# Fitting a minibinder to a stress-response A/B barrel protein

How can a binder grip a surface where acidic and polar side chains lie beside small nonpolar ones? It has to cover the greasy parts without stripping water from polar groups and leaving them unpartnered. That is the problem at this largely helical site on a stress-response A/B barrel domain-containing protein from Eubacteriales.

Target sequence: MVKHLVMWNFREDFPEEKKEEMAKEADARLKALVGQIKGLTYAEMKRNRLPGSSRDLLLVSELETVEDLEAYQTHPLHVAVANEVIKPAACDRVCFDYEM

Starting minibinder, 93 residues: NLINEIREAHEAVEEALETRPPRSAAIMLRANLEWFRSFLEETRRELRESLSREERAYLREAISYIRDMIRWLEEELEEAEEAEAEEEAAAHR

Every structure here is computed, and every outcome comes from comparing modelled interfaces rather than from measurement. Each round makes one edit to the binder and compares the variant with the parent sequence, meaning the best design so far.

## Round 1: R20M

Methionine replaces Arg20, a binder loop residue that rests against the target's Glu70 and hydrogen-bonds to its backbone and to target Gln73. Does the variant at least match the parent sequence?

Prediction: No, it falls far short. No reliable bound arrangement emerges. Methionine is long and flexible but cannot donate a side-chain hydrogen bond, which probably costs the loop an anchor.

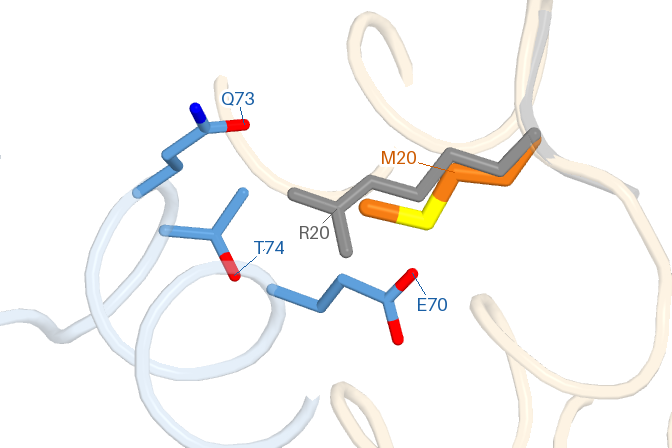
R20M laid onto the parent's pose, with the old side chain gray, the new one orange, and target Glu70, Gln73 and Thr74 blue. Dashes in these pictures mark polar contacts in a single prediction; a bond that most other predictions lack is treated as absent in the text.

## Round 2: E5M

Glu5, in the binder's first helix, lies near the target's Glu84, which is also negatively charged. Does methionine here favour binding or disfavour it?

Prediction: It strongly favours it. Met5 makes no lasting contact with the target, so the gain likely comes from removing charge repulsion. E5M joins the parent sequence.

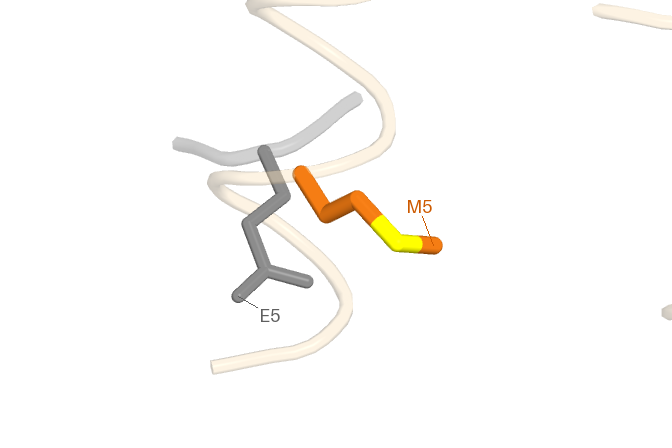
E5M, with no target residue close enough to be drawn.

## Round 3: R20Y

Tyrosine replaces the binder's Arg20, which contacts target Glu70 and Gln73. Is this variant expected to hold the target more tightly?

Prediction: Seemingly not; its grip stays similar. Tyr20 keeps the packing and backbone hydrogen bond at Glu70 but loses the bond to Gln73. Binder Ser24 gains a hydrogen bond to Glu70, while binder Ile27 loses touch with that residue. Set beside R20M, this suggests that bonding to the Glu70 backbone matters more than positive charge. Arg20 stays.

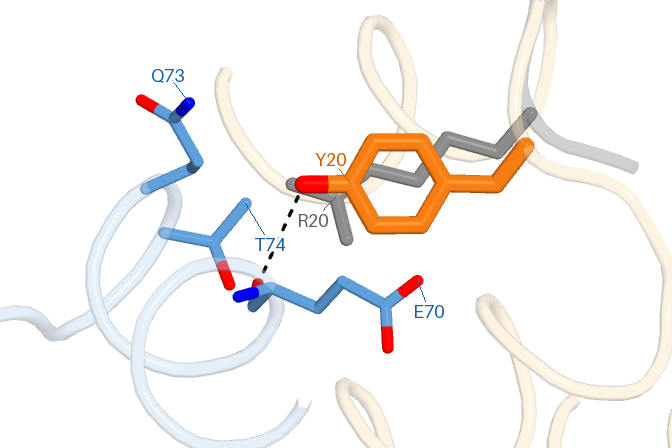
R20Y beside target Glu70, Gln73 and Thr74.

## Round 4: F36D

Phe36, in the binder's second helix, lies against target Pro76. With aspartate in its place, is the variant as good as the parent sequence?

Prediction: No, it is far worse. Asp36 finds no stable partner, and binder Arg20 lets go of target Glu70, although binder Val13 now touches target Thr74. A short, charged side chain is probably a poor cover for proline's nonpolar ring.

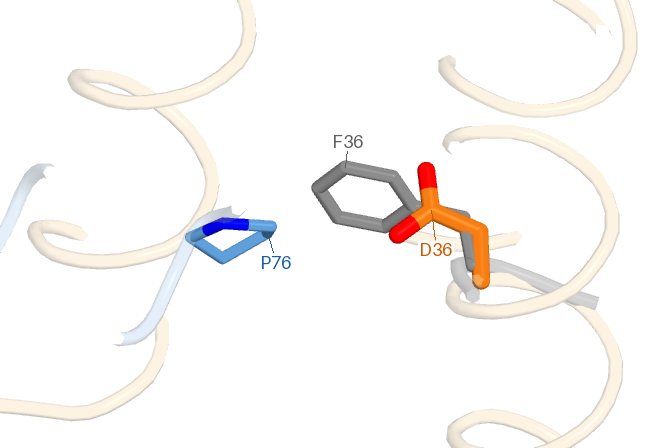
F36D beside target Pro76.

## Round 5: A9L

Ala9, in the binder's first helix, also touches target Pro76. Does changing it to leucine help binding or hinder it?

Prediction: It hinders it greatly. The binder no longer settles into a convincing pose. The likely cause is crowding, with room for a methyl group but not for leucine's branched chain.

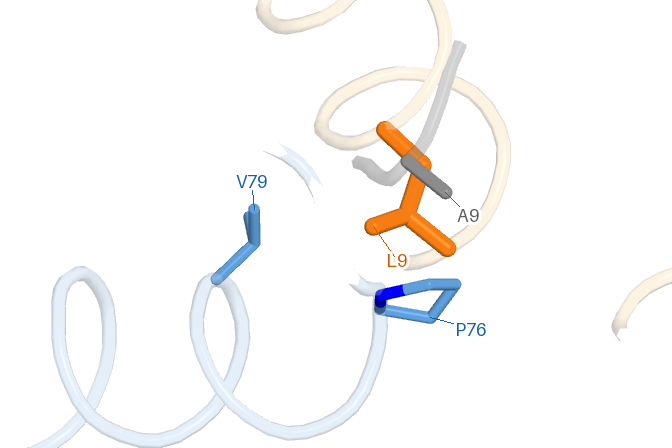
A9L beside target Pro76 and Val79.

## Round 6: W35F

Trp35, in the binder's second helix, spans target His75, Pro76 and Leu77. Does phenylalanine here tighten the modelled hold?

Prediction: Seemingly not; the grip loosens. Phe35 still meets His75 and Pro76 but misses Leu77. In this parent sequence, the smaller ring appears to cover too little of the patch.

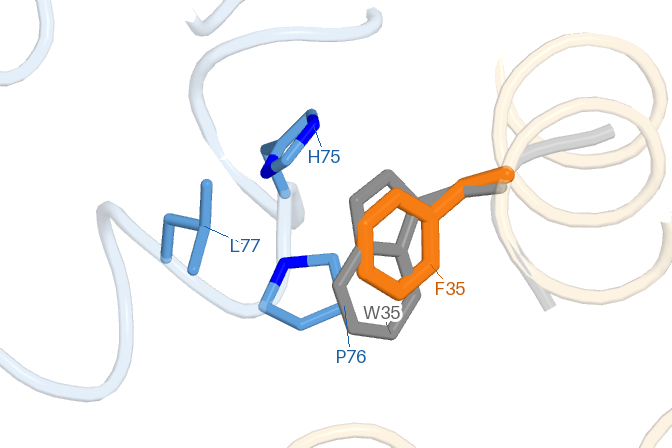
W35F beside target His75, Pro76 and Leu77.

## Round 7: M28A

Alanine replaces Met28, which sits in the binder's second helix against target Thr74. Does the variant clear the bar set by the parent sequence?

Prediction: Yes, and it surpasses it. Ala28 still touches Thr74. Binder Arg23 gains a salt bridge to target Glu70, binder Ser24 hydrogen-bonds to the same glutamate, and binder Ile27 reaches target Ala71. Removing bulk may let the helix seat more closely. M28A joins E5M in the parent sequence.

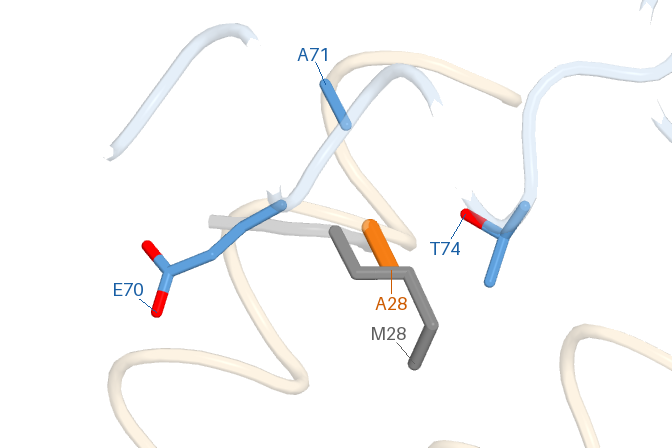
M28A beside target Glu70, Ala71 and Thr74.

## Round 8: A9M

The binder's Ala9, resting on target Pro76, becomes methionine. Does this edit favour binding or disfavour it?

Prediction: It strongly disfavours it. The complex has no dependable pose. Methionine is unbranched and more flexible than leucine, so their shared outcome points to size as the difficulty.

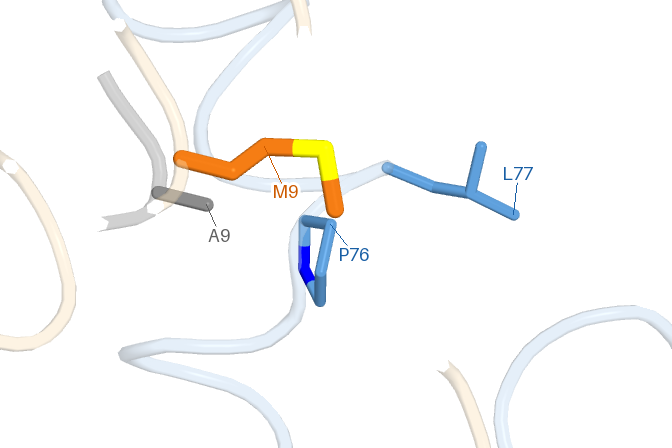
A9M laid onto the parent's pose, beside target Pro76 and Leu77.

## Round 9: A9E

Glutamate now replaces binder Ala9 at its contact with target Pro76. Is this variant expected to hold on more tightly?

Prediction: Seemingly not; its grip loosens sharply. The binder cannot be placed with confidence. Glutamate probably adds the cost of burying a charge to the problem of fitting a larger side chain.

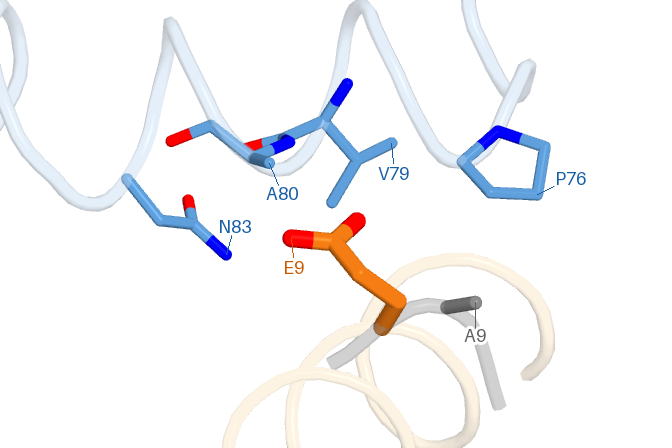
A9E laid onto the parent's pose, beside target Pro76, Val79, Ala80 and Asn83.

## Round 10: I27V

Ile27, in the binder's second helix, nestles against target Glu67, Glu70 and Ala71. Does a valine variant measure up to the parent sequence?

Prediction: Yes, it roughly matches it. Val27 touches the same residues, suggesting that isoleucine's extra carbon contributes little. The parent sequence keeps Ile27.

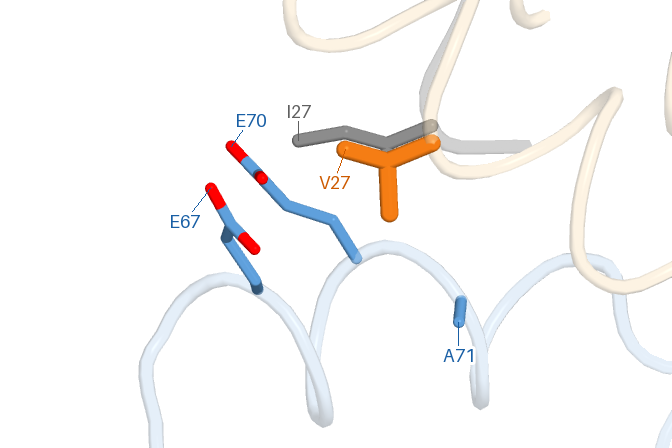
I27V beside target Glu67, Glu70 and Ala71.

## Round 11: E84D

The binder's own Glu84, in its third helix, has no persistent contact with the target. Does shortening it to aspartate help binding or hinder it?

Prediction: Neither, it seems. Asp84 does not engage the target either, and a change that preserves charge outside the interface would be expected to matter little. The edit is not kept.

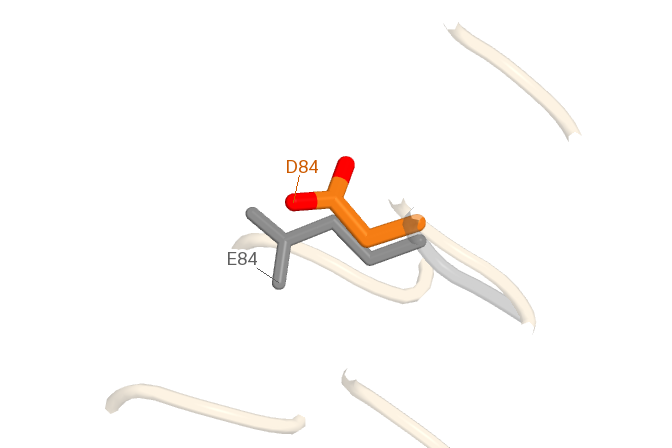
E84D in the binder, with no target residue close enough to be drawn.

## Round 12: I27Y

Tyrosine replaces binder Ile27, which touches target Glu67, Glu70 and Ala71. Does the modelled hold become tighter?

Prediction: Seemingly not; it becomes much looser. Tyr27 retains only the contact with Glu67. Its large, rigid ring probably cannot lie where the compact isoleucine and valine fit.

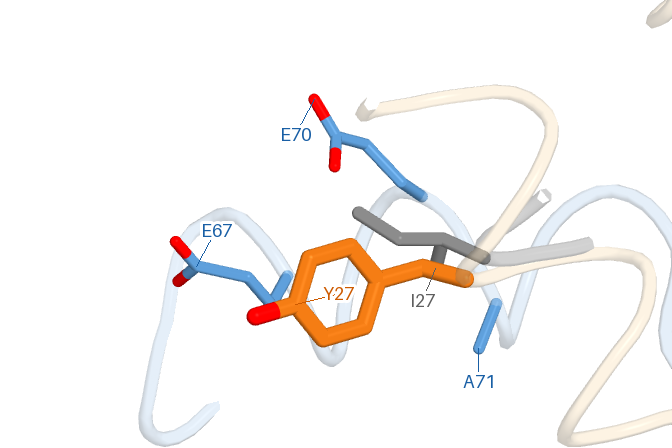
I27Y beside target Glu67, Glu70 and Ala71.

## Round 13: A12F

Ala12, in the binder's first helix, meets target Val79. With phenylalanine here, is the variant at least as good as the parent sequence?

Prediction: No, it falls far short. Phe12 keeps Val79 and also reaches target Asn83, so the contacts alone do not explain the loss. One possibility is that the ring disturbs how the helix sits.

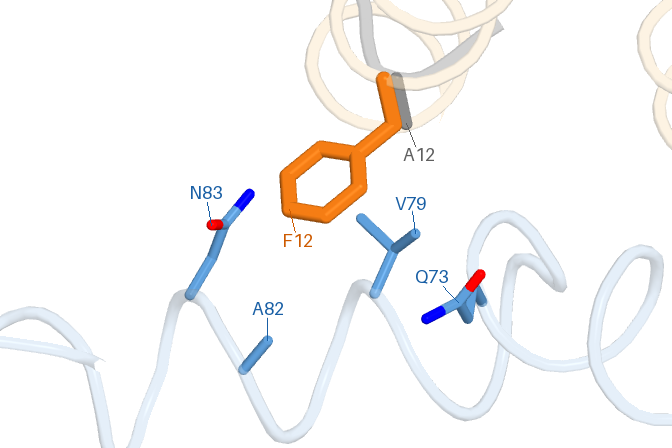
A12F beside target Gln73, Val79, Ala82 and Asn83.

## Round 14: F36I

Isoleucine replaces the binder's Phe36, whose ring contacts target Pro76. Does this favour binding or disfavour it?

Prediction: It heavily disfavours it. No well-defined complex emerges. Since aspartate and isoleucine both fare badly, the position seems to need phenylalanine's reach or flat aromatic face, beyond simply being nonpolar.

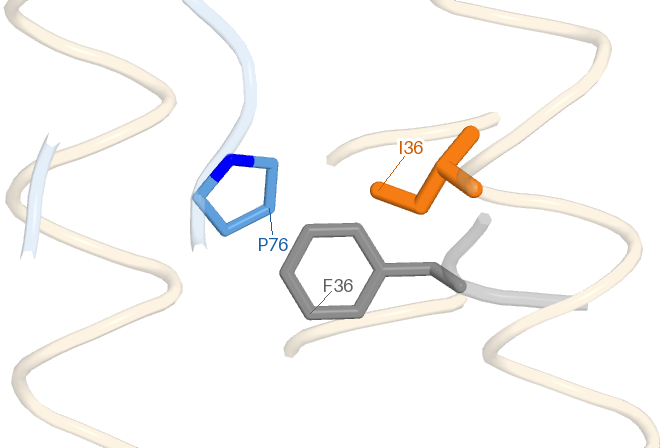
F36I beside target Pro76.

## Round 15: I27D

Binder Ile27, lying against target Glu67, Glu70 and Ala71, becomes aspartate. Is the variant expected to grip more firmly?

Prediction: Seemingly not; its grip weakens greatly. Its placement on the target becomes uncertain. Aspartate removes nonpolar surface and brings a negative charge toward the target's glutamates, which likely repel it.

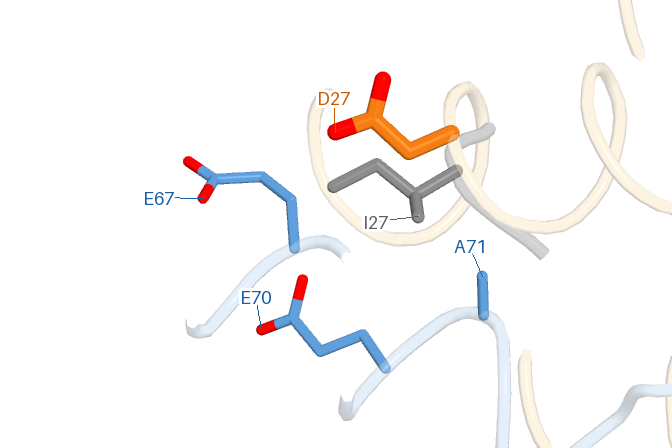
I27D beside target Glu67, Glu70 and Ala71.

## Round 16: W35F

Phenylalanine replaces binder Trp35 over target His75, Pro76 and Leu77, this time in a parent sequence carrying M28A. Does the variant at least equal that parent?

Prediction: Yes, it is about level. Phe35 keeps all those contacts, including the one with Leu77 that it lacks in round 6. M28A is the only difference between the two backgrounds and may seat the helix so that a smaller ring suffices. Trp35 stays.

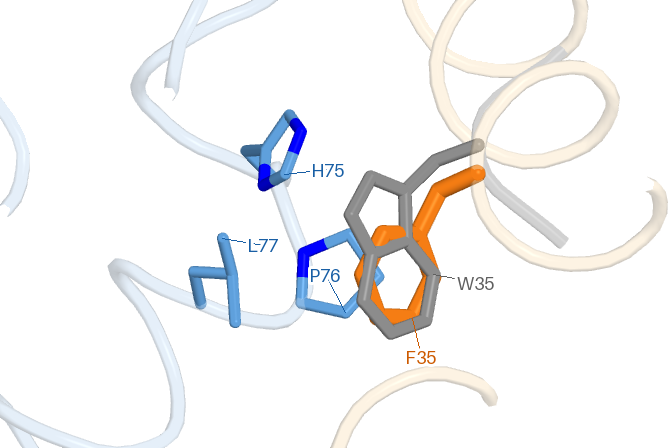
W35F beside target His75, Pro76 and Leu77.

## Round 17: N32Q

Asn32, in the binder's second helix, hydrogen-bonds to the backbone and side chain of target Thr74 and touches target Pro76. Does lengthening it to glutamine help binding or hinder it?

Prediction: It hinders it greatly. Gln32 keeps the backbone bond and the Pro76 contact but loses the bond to Thr74's side chain. Binder Arg23 also loses its salt bridge to target Glu70, though binder Arg20 gains a hydrogen bond to target Gln73. The extra carbon probably puts the amide out of register with Thr74.

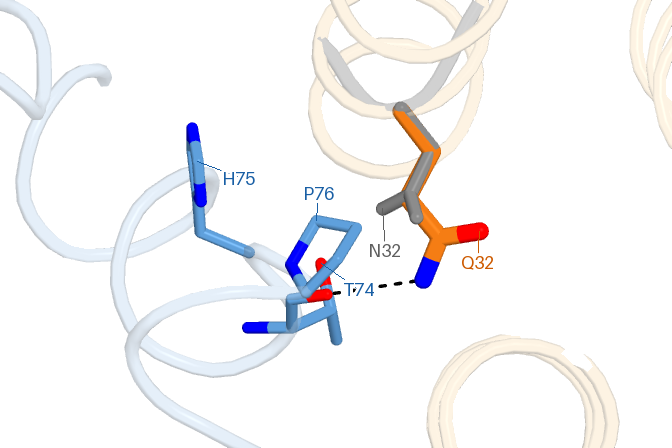
N32Q beside target Thr74, His75 and Pro76.

## Round 18: I27N

Asparagine takes the place of binder Ile27 against target Glu67, Glu70 and Ala71. Does the modelled hold tighten?

Prediction: Seemingly not; it loosens. Asn27 trades that packing for a hydrogen bond to Glu70. Binder Ser24 gains packing against Glu70, but binder Arg23 loses its salt bridge there and binder Asn32 loses touch with target Pro76. The new bond apparently cannot replace a snug nonpolar fit. The penalty is milder than with aspartate, plausibly because asparagine is uncharged.

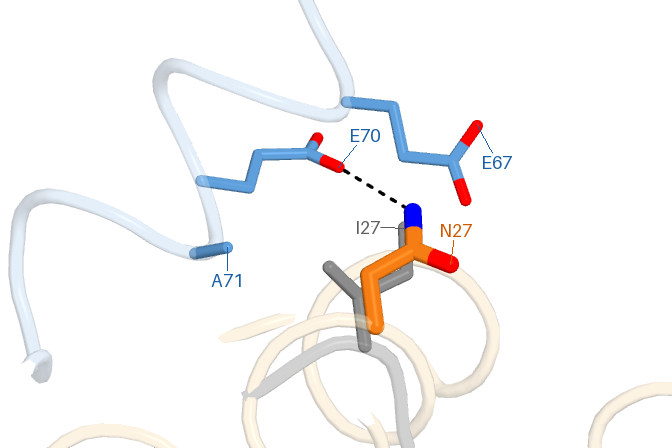
I27N beside target Glu67, Glu70 and Ala71.

## What this target wants from a binder

The best design in the series carries E5M and M28A. It ranks far above the start, and its interface is predicted with confidence.

Final sequence: NLINMIREAHEAVEEALETRPPRSAAIALRANLEWFRSFLEETRRELRESLSREERAYLREAISYIRDMIRWLEEELEEAEEAEAEEEAAAHR

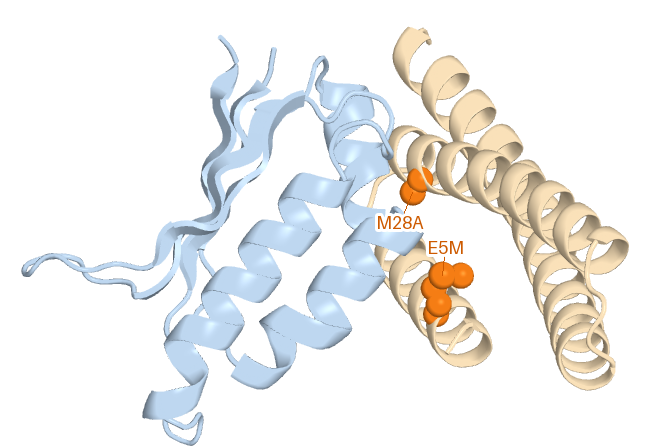
The final complex, with the target pale blue, the binder pale orange, and the side chains changed by E5M and M28A as orange spheres.

The predictions favour a closely fitted nonpolar cover around target Pro76. On the binder, that means phenylalanine at 36, where aspartate and isoleucine both fare badly, and an aromatic ring at 35. Tryptophan serves there in both backgrounds, while phenylalanine matches it only alongside Ala28. Alanine is preferred at binder positions 9, 12 and 28, facing target Pro76, Val79 and Thr74 respectively, over every larger residue tried. Binder position 27 suits a compact, branched hydrophobe, either isoleucine or valine.

The favoured polar contacts centre on target Thr74 and Glu70. Binder Asn32 appears to have the length to pair with Thr74. Arginine or tyrosine at binder position 20 bonds to the Glu70 backbone, and binder Arg23 and Ser24 also engage Glu70, although neither is tested by an edit of its own. The predictions argue against lengthening Asn32, removing the hydrogen-bond donor at 20, putting a bulky or polar residue at 27, and placing negative charge at 5 or 27, close to the target's glutamates.